# An antibody Fv against a spore coat protein U domain

Let us begin with a proline. It sat in a loop of our target, a spore coat protein U domain-containing protein from Gammaproteobacteria, and both chains of the starting antibody Fv leaned against it. All the structures and binding effects described here were computed, and none was measured.

The target: MKKAFIAASLLCSLFSISVHAGTAIIPTYHVWDGGGKSCFKISNVSASSAVVSVKMFDRTGEAYSGKLASTYIISSLDTPFTLEPRRTAFFCMTSGGNDSPGYGVIEGQPSDASQGQISLVASGYYGNNTPNYAQAFSIVINGGMPF

The starting Fv: VH: QVQLQESGAELVRPGASVKLSCKASGYTLTSRQVNWVKQRPGQGLEWIGNINTNNGNTNYNQKFKDKATLTVDKSSNTAYIQLSSPTSEDSAVYYCTRMESFRTYWGQGTTLTVSA VL: DIQLTQSPALMSASPGEKVTMTCSASSSVTLLYWYQQKPRSSPKPWIYLASRLFSGVPARFSGSGSGTSYSLTISSMEAEDAATYYCQQLENDILTFGGGTKLELK

Computed backbone of the complex, before any changes:
């Protein structure tokens, strides 16, 4: 039911009573002064239009205070955006994250309750091109599984 | 239970700068965006702008860019709107509103009266 | 910028009548909300994401639509439903409100 589901969401748990899309955890992001950054994509792999929001938290538990770059479809954190079928939202996290790493939360729902379920897939990467060598690694979200 | 507490009604003279406040109480929202909305007597709702309470970033409706200044006190989680050089056109109810999990929450509104 | 046009600006209905009002957008939108406002009161969140009722909203209310055309329907008018209804959209951090539909009890 709505209250139990809301409480589970606030307790960072998910259950499966309704046909609504769930929540996925972005397990890490990294932003360093000096060039390292994390970028993320969220794809709607269903036939139904979705509304999506993304929250990011630094290591102290405060909302990420840095700016986004290279945005597509998503314009800011914490504000919902529409993600149509087969489309992909993309953004990078850049400077201002002195308290990285941290984590994030992706929340999605169908745009209209009368539509079928949505299905989202998300992934990310970290890239660092320091003068002495470059580093990159993948950030797996929800085990690579749809949510 | 989320409640947005806005400051009390204000009566000001033309030109006297005024600052209205909006504070979340009883429950801390994870969203950091606060939107401000104006409603003149008998008129509709008009978006003024928003501010991120964590980093102070703002977006303004172009109509209000020279009239309104949005600020935030992060330590008290309080957002402010300051109106410069108020005129009778600024007499209105000013609402703050926030969003969490696709739902919106509204303050009770602050009535501003600018009298000659 | 997206403009929302609500129709009709003013309407009345007798108790028990079905009421339908519309909100038309100048371009496609999806984050569409409805508010109920009574005199001397703040707008009350009524419908979110086009069709989902806020807590406490009577089941006689419904919302529908997509793209550029949205509607709010009251299946059977009651006296307490007399109010002004506003639609609102959100895109790229910008909020836009419709001009409102005033619903009066006949």
């Amino acid at each position: 039911m709505k209250k139990a589901f809301i409480a589970a969401s606030l307790l960072c748990s998910l259950f499966s009573i309704s046909v609504h899309a769930g929540t996925a955890i972005i397990p890490t992001y990294h932003v360093w002064d000096g060039g390292g950054k994390s970028c993320f994509k969220i794809s709607n792999v269903s036939a139904s239009s979705a509304v999506v929001s993304v929250k990011m938290f630094d290591r102290t538990g405060e909302a990420y205070s840095g700016k986004l770059a290279s945005t597509y479809i998503i314009s800011s954190l914490d504000t919902p955006f529409t993600l149509e079928p087969r489309r992909t939202a993309f953004f990078c996290m850049t400077s201002g994250g002195n308290d990285s790493p941290g984590y994030g939360v992706i929340e999605g729902q169908p745009s209209d309750a009368s539509q079928g379920q949505i299905s989202l897939v998300a992934s990310g990467y970290y890239g660092n091109n320091t003068p002495n060598y470059a580093q990159a690694f993948s950030i797996v979200i929800n085990g690579g599984m749809p949510f | 239970q989320v409640q947005l507490q806005e400051s009390g009604a204000e009566l000001v003279r033309p030109g006297a700068s005024v600052k209205l406040s909006c504070k979340a109480s009883g429950y801390t929202l994870t969203s950091r965006q606060v939107n401000w909305v104006k409603q003149r007597p008998g008129q509709g709702l008009e978006w003024i702008g928003n501010i991120n309470t964590n980093n102070g970033n703002t977006n303004y409706n172009q109509k209000f860019k020279d009239k309104a200044t949005l600020t935030v006190d992060k330590s008290s989680n309080t957002a402010y709107i300051q109106l410069s050089s108020p005129t009778s056109e600024d007499s209105a109810v000013y609402y703050c509103t926030r969003m969490e999990s696709f739902r919106t929450y509204w303050g009770q509104g602050t009535t501003l009266t600018v009298s000659a | 910028d997206i403009q929302l046009t609500q129709s009709p600006a003013l309407m009345s209905a007798s108790p028990g009548e079905k009421v339908t009002m519309t909100c038309s957008a100048s371009s496609s939108v999806t984050l569409l909300y409805w508010y109920q406002q009574k005199p001397r009161s703040s707008p009350k969140p009524w419908i979110y994401l086009a069709s989902r009722l806020f807590s406490g909203v009577p089941a006689r209310f419904s919302g529908s639509g997509s793209g550029t055309s949205y509607s709010l329907t009251i299946s059977s008018m009651e006296a307490e439903d007399a109010a002004t209804y506003y639609c609102q959209q959100l895109e790229n951090d910008i909020l836009t409100f419709g001009g409102g539909t005033k619903l009066e009890l006949k």

Binder residues are labelled heavy or light, and numbering runs sequentially along each chain. Each mutant was made from, and compared with, the best design so far, which we will call the current lead.

## 1. Heavy F102L

As for heavy F102L, the mutant was predicted to bind far more loosely than the starting Fv. This CDR-H3 phenylalanine had rested against our proline, target P80, along with target V51, V52, E107 and Q109. With leucine, no reliable pose emerged, suggesting that a smaller hydrophobic group could not replace the broad ring.

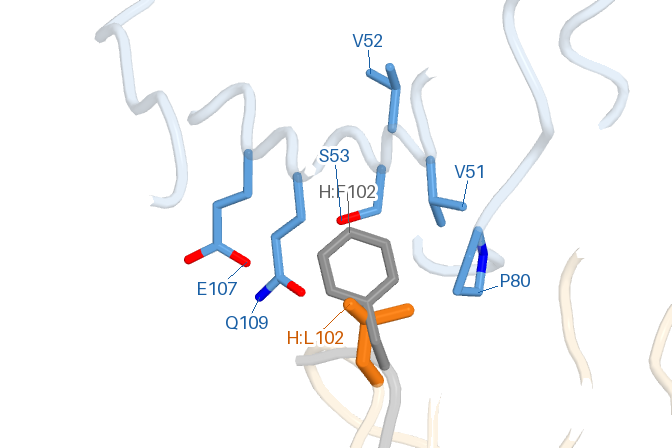
Heavy F102L, with the old side chain gray, the new one orange, and target residues, including V51, P80, E107 and Q109, blue. Here and below, any dashes link polar atoms that lie close in one sampled model; only those that persist from model to model count as bonds in the text.

## 2. Heavy R32F

Binding was modelled for heavy R32F, which hurt it badly. The CDR-H1 arginine had lain against target A63, and the mutant could not be placed with confidence. That modest contact hardly explained so large a loss.

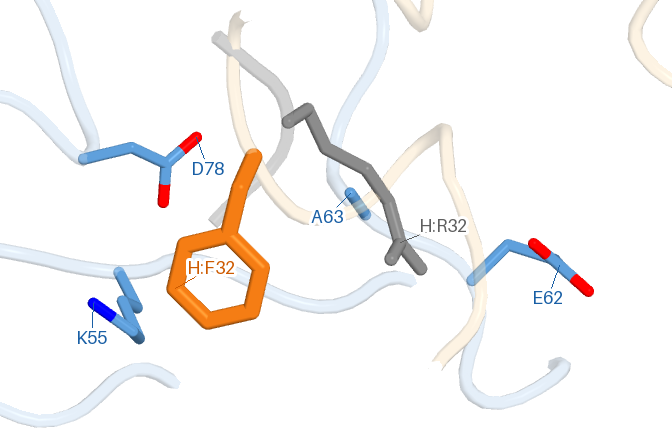
Heavy R32F laid onto the earlier pose, near target K55, E62, A63 and D78.

## 3. Light L49Q

As long as light L49Q was included, the binder was expected to fall far short of the current lead. The CDR-L2 leucine had covered target V51, and glutamine left the pose uncertain. A polar amide was probably a poor partner for that valine.

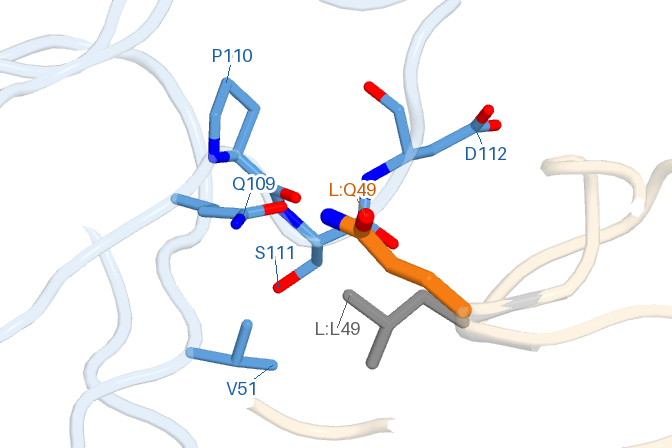
Light L49Q laid onto the earlier pose, near target V51, Q109 and S111.

## 4. Heavy S101N

With heavy S101N, predicted binding came out much weaker. The CDR-H3 serine had hydrogen-bonded to target E107, whereas the mutant had no dependable pose. Asparagine can also form hydrogen bonds, so size or geometry may have been the difficulty. The starting Fv remained the current lead.

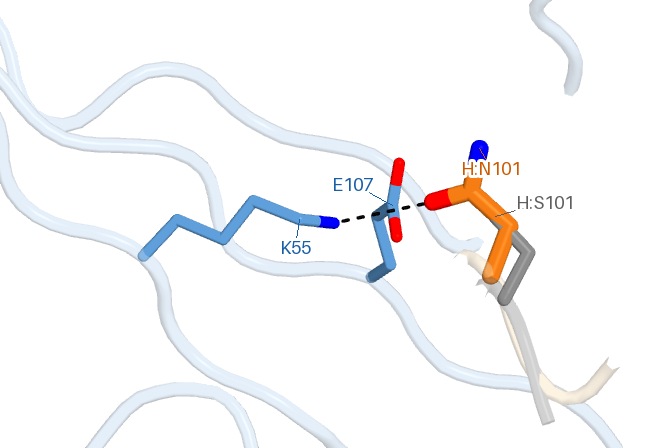
Heavy S101N beside target K55 and E107.

## 5. Heavy N54G and E100D

Turning to heavy N54G with heavy E100D, this mutant was predicted to bind more tightly, and both substitutions were carried forward. In CDR-H2, the asparagine had hydrogen-bonded to the backbone of target A63, while glycine only grazed target L68. In CDR-H3, the glutamate had scarcely met target K55, but aspartate formed a salt bridge with it, despite the like charge of target D78 nearby.

The pose also shifted, bringing heavy Y27 into a hydrogen bond with target D78 and heavy T28 against target A63 and S65. Because the substitutions came together, neither could take the credit alone.

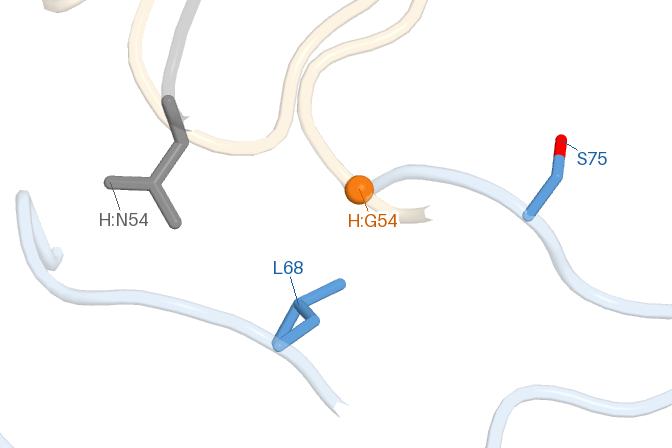
Heavy N54G near target L68 and S75, with the old binder laid onto the new pose.

## 6. Heavy R32Y and G54H

Binding was computed for heavy R32Y with heavy G54H, a pair that weakened it severely. In the current lead, heavy R32 now formed a salt bridge with target D78, lay along target L77 and hydrogen-bonded to the backbone of target Y64, while heavy G54 skimmed target L68. The mutant gave no trustworthy pose. Lost charge, added bulk or both could have been responsible.

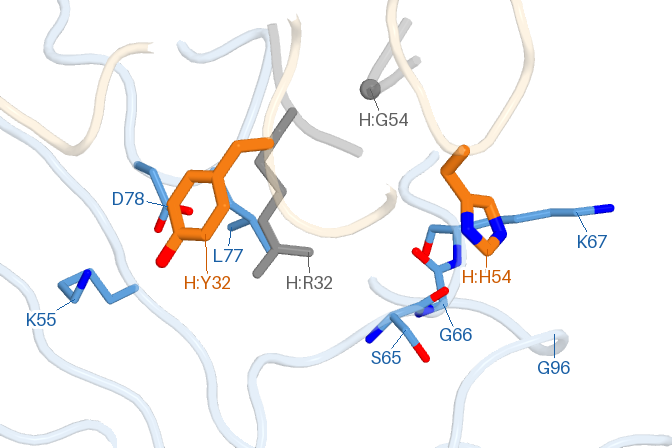
Heavy R32Y and G54H laid onto the earlier pose, near target S65, K67, L77 and D78.

## 7. Light L31I

Carrying light L31I, the binder was expected to outbind the current lead, and the substitution was kept. Both side chains at this CDR-L1 position nestled against target V51, P80 and F81, so the contacts did not explain the gain. Perhaps isoleucine, which branches closer to the backbone, fitted this hydrophobic patch more snugly.

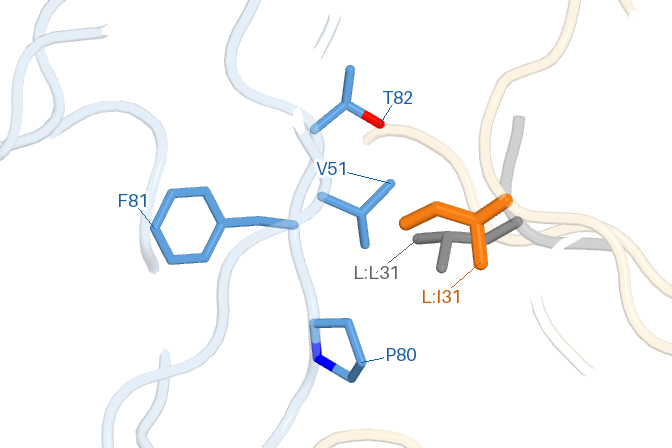
Light L31I beside target V51, P80, F81 and T82.

## 8. Light T30Y

With light T30Y, predicted binding came out about equal to the current lead, so threonine stayed. Tyrosine gave up this CDR-L1 position's hydrogen bond to target T82, but still touched target T82 and S111 and reached target S49. Meanwhile, light E91 gained a hydrogen bond to target T82, so losses and gains may have cancelled.

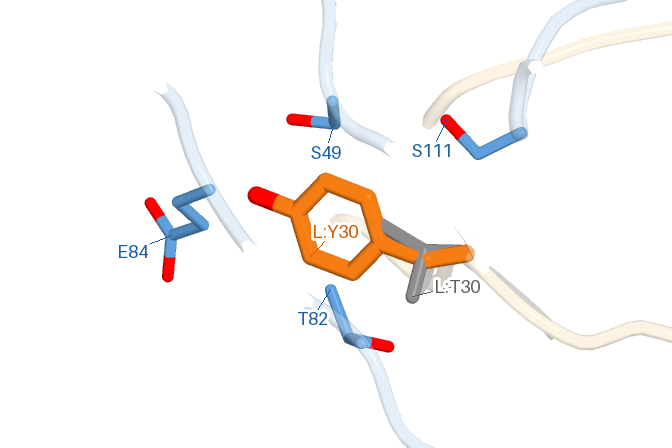
Light T30Y beside target S49, T82, E84 and S111.

## 9. Heavy R98I

In the case of heavy R98I, the mutant was predicted to bind more tightly, and it became the current lead. Notice that neither side chain at this CDR-H3 position made steady contact with the target. Elsewhere, heavy S31 moved its hydrogen bond from the backbone of target L68 to that of target S65, heavy N52 gained one to target S76, and heavy T28 left target A63. The benefit was presumably indirect, perhaps arising from how the loops settled.

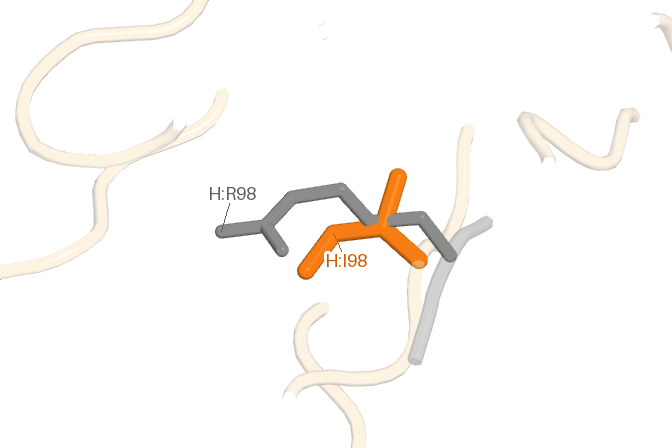
Heavy R98I, with no target residue close enough to be drawn.

## 10. Heavy T30Y and S31L

Binding was modelled for heavy T30Y with heavy S31L, which together reduced it. In CDR-H1, tyrosine only brushed target S65, where threonine had rested. Leucine touched target S65 and G66 but lacked the serine's hydrogen bonds to their backbone. Bonds from heavy N52 to target S76 and heavy N55 to target S75 also vanished. Larger side chains apparently disturbed a polar network, though their separate effects remained unknown.

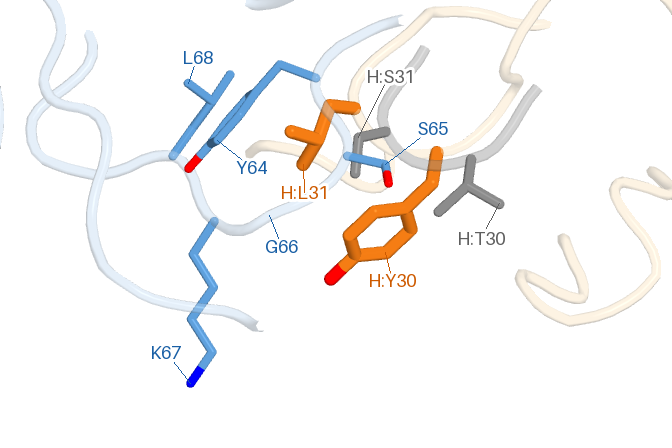
Heavy T30Y and S31L beside target Y64, S65, G66, K67 and L68.

## 11. Light D93A

With light D93A included, the binder was expected to track the current lead closely, and aspartate was retained. This CDR-L3 residue had hydrogen-bonded to target S75, which alanine hardly reached. The bond seemed to be worth little, as often happens where water can compete.

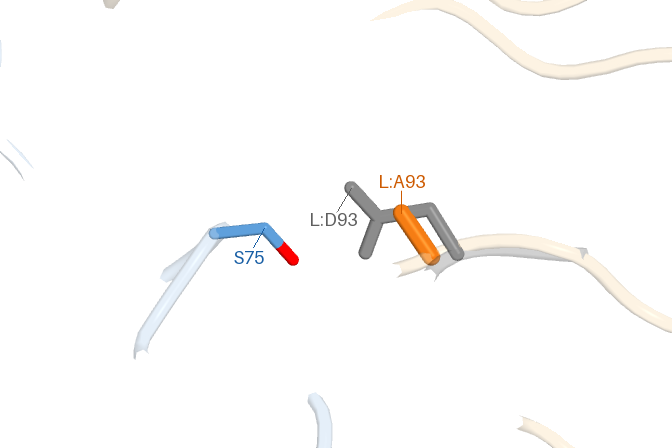
Light D93A beside target S75.

## 12. Heavy R32Y

With heavy R32Y alone, computed binding came out far weaker than for the current lead. Tyrosine made only glancing contact with target D78, losing both that salt bridge and the hydrogen bond to the backbone of target Y64. The pose shifted, and heavy T30 and S31 lost contacts with target S65. The long, positive arginine had plausibly been anchoring CDR-H1.

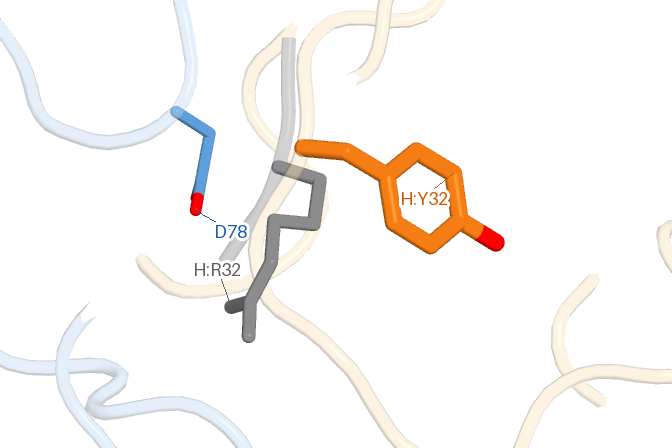
Heavy R32Y near target D78, with the old binder laid onto the new pose.

## 13. Light L49I

As for light L49I, the mutant was predicted to bind much like the current lead and was not adopted. Isoleucine kept the contacts with target V51 and Q109 and added target S111, while heavy M99 reached target T79. Recall the glutamine at this position: together, the two mutants suggested that hydrophobic character mattered more than exact shape.

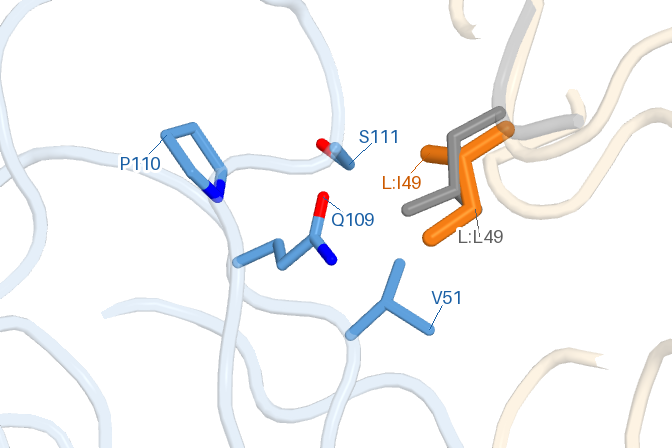
Light L49I beside target V51, Q109, P110 and S111.

## 14. Heavy R32N and Q33L

Binding was computed for heavy R32N with heavy Q33L, a pair that hurt it greatly. The short, neutral asparagine merely skimmed target L77 and D78, without the arginine's salt bridge. Leucine settled against target S76 and T79, which glutamine had only grazed. Heavy S31 moved from target S65 to L77, heavy T30 gained a hydrogen bond to the backbone of target Y64, and heavy N52 lost its bond to target S76. The result fitted the other replacements of this arginine, although the leucine could also have contributed.

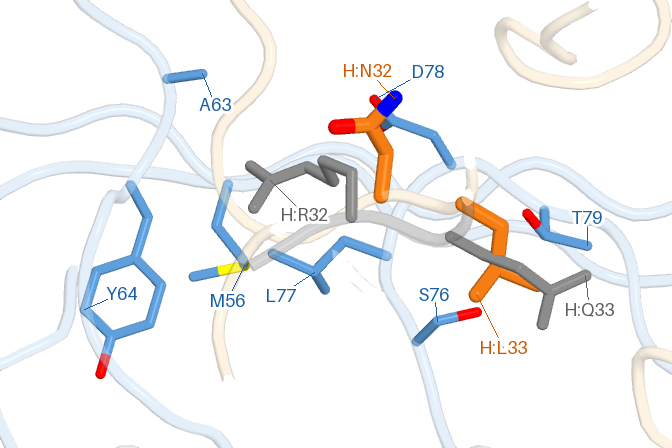
Heavy R32N and Q33L beside target Y64, S76, L77, D78 and T79.

## 15. Heavy F102T

As long as heavy F102T was present, the binder was expected to trail the current lead by a wide margin. The ring had spanned target V51, P80, E107 and Q109, and threonine yielded no convincing pose. Like leucine, it probably offered too little surface to fill that space.

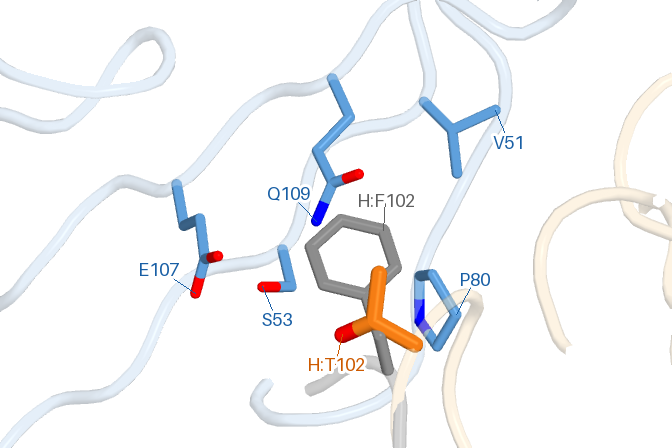
Heavy F102T laid onto the earlier pose, near target V51, P80, E107 and Q109.

## 16. Heavy G54K

With heavy G54K, predicted binding came out weaker, and glycine stayed. By now, the glycine formed a backbone-to-backbone hydrogen bond with target L68. Lysine instead lay against target A63 and S65 and bonded to the backbone of target Y64, while heavy T30 and S31 moved from target S65 toward D78. The new contacts apparently did not repay those lost.

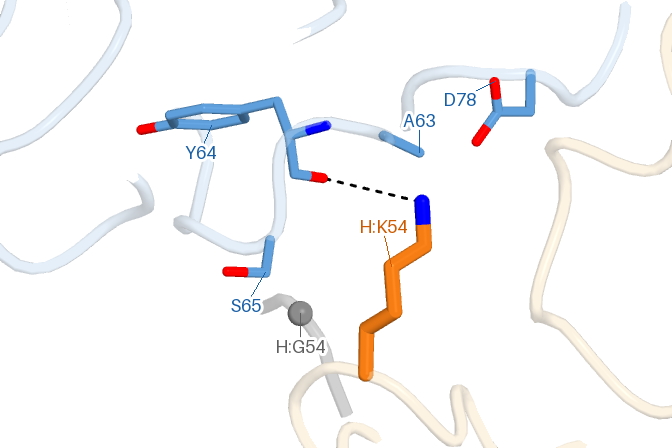
Heavy G54K near target A63, Y64, S65 and D78, with the old binder laid onto the new pose.

## What this target wanted

The best design carried heavy N54G, R98I and E100D together with light L31I. It was predicted to bind far better than the start, through a confidently modelled interface.

The final Fv: VH: QVQLQESGAELVRPGASVKLSCKASGYTLTSRQVNWVKQRPGQGLEWIGNINTGNGNTNYNQKFKDKATLTVDKSSNTAYIQLSSPTSEDSAVYYCTIMDSFRTYWGQGTTLTVSA VL: DIQLTQSPALMSASPGEKVTMTCSASSSVTILYWYQQKPRSSPKPWIYLASRLFSGVPARFSGSGSGTSYSLTISSMEAEDAATYYCQQLENDILTFGGGTKLELK

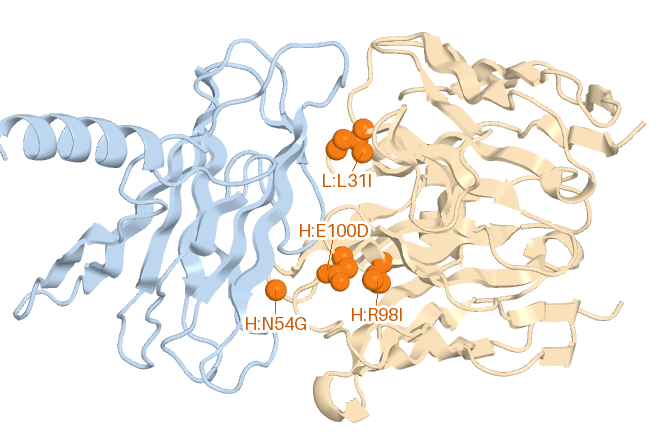
The final complex, with the target pale blue, the binder pale orange, and side chains that differ from the start as orange spheres.

That brings us back to our proline. Around target P80 and V51, the predictions favored hydrophobic cover: phenylalanine at heavy 102, isoleucine at light 31, and leucine or isoleucine at light 49. Nearby, they favored complementary charges, with heavy R32 facing target D78 and heavy D100 facing target K55, though that aspartate was tested only alongside glycine at heavy 54. They preferred small residues along the target's loops, namely heavy T30, S31, G54 and S101, and isoleucine over arginine at heavy 98, which made no steady contact. Light 30 and 93 each tolerated the one substitution tried.

By the same predictions, the changes to avoid were shrinking heavy F102, replacing heavy R32, making light 49 polar, and putting larger side chains where those small residues met the target.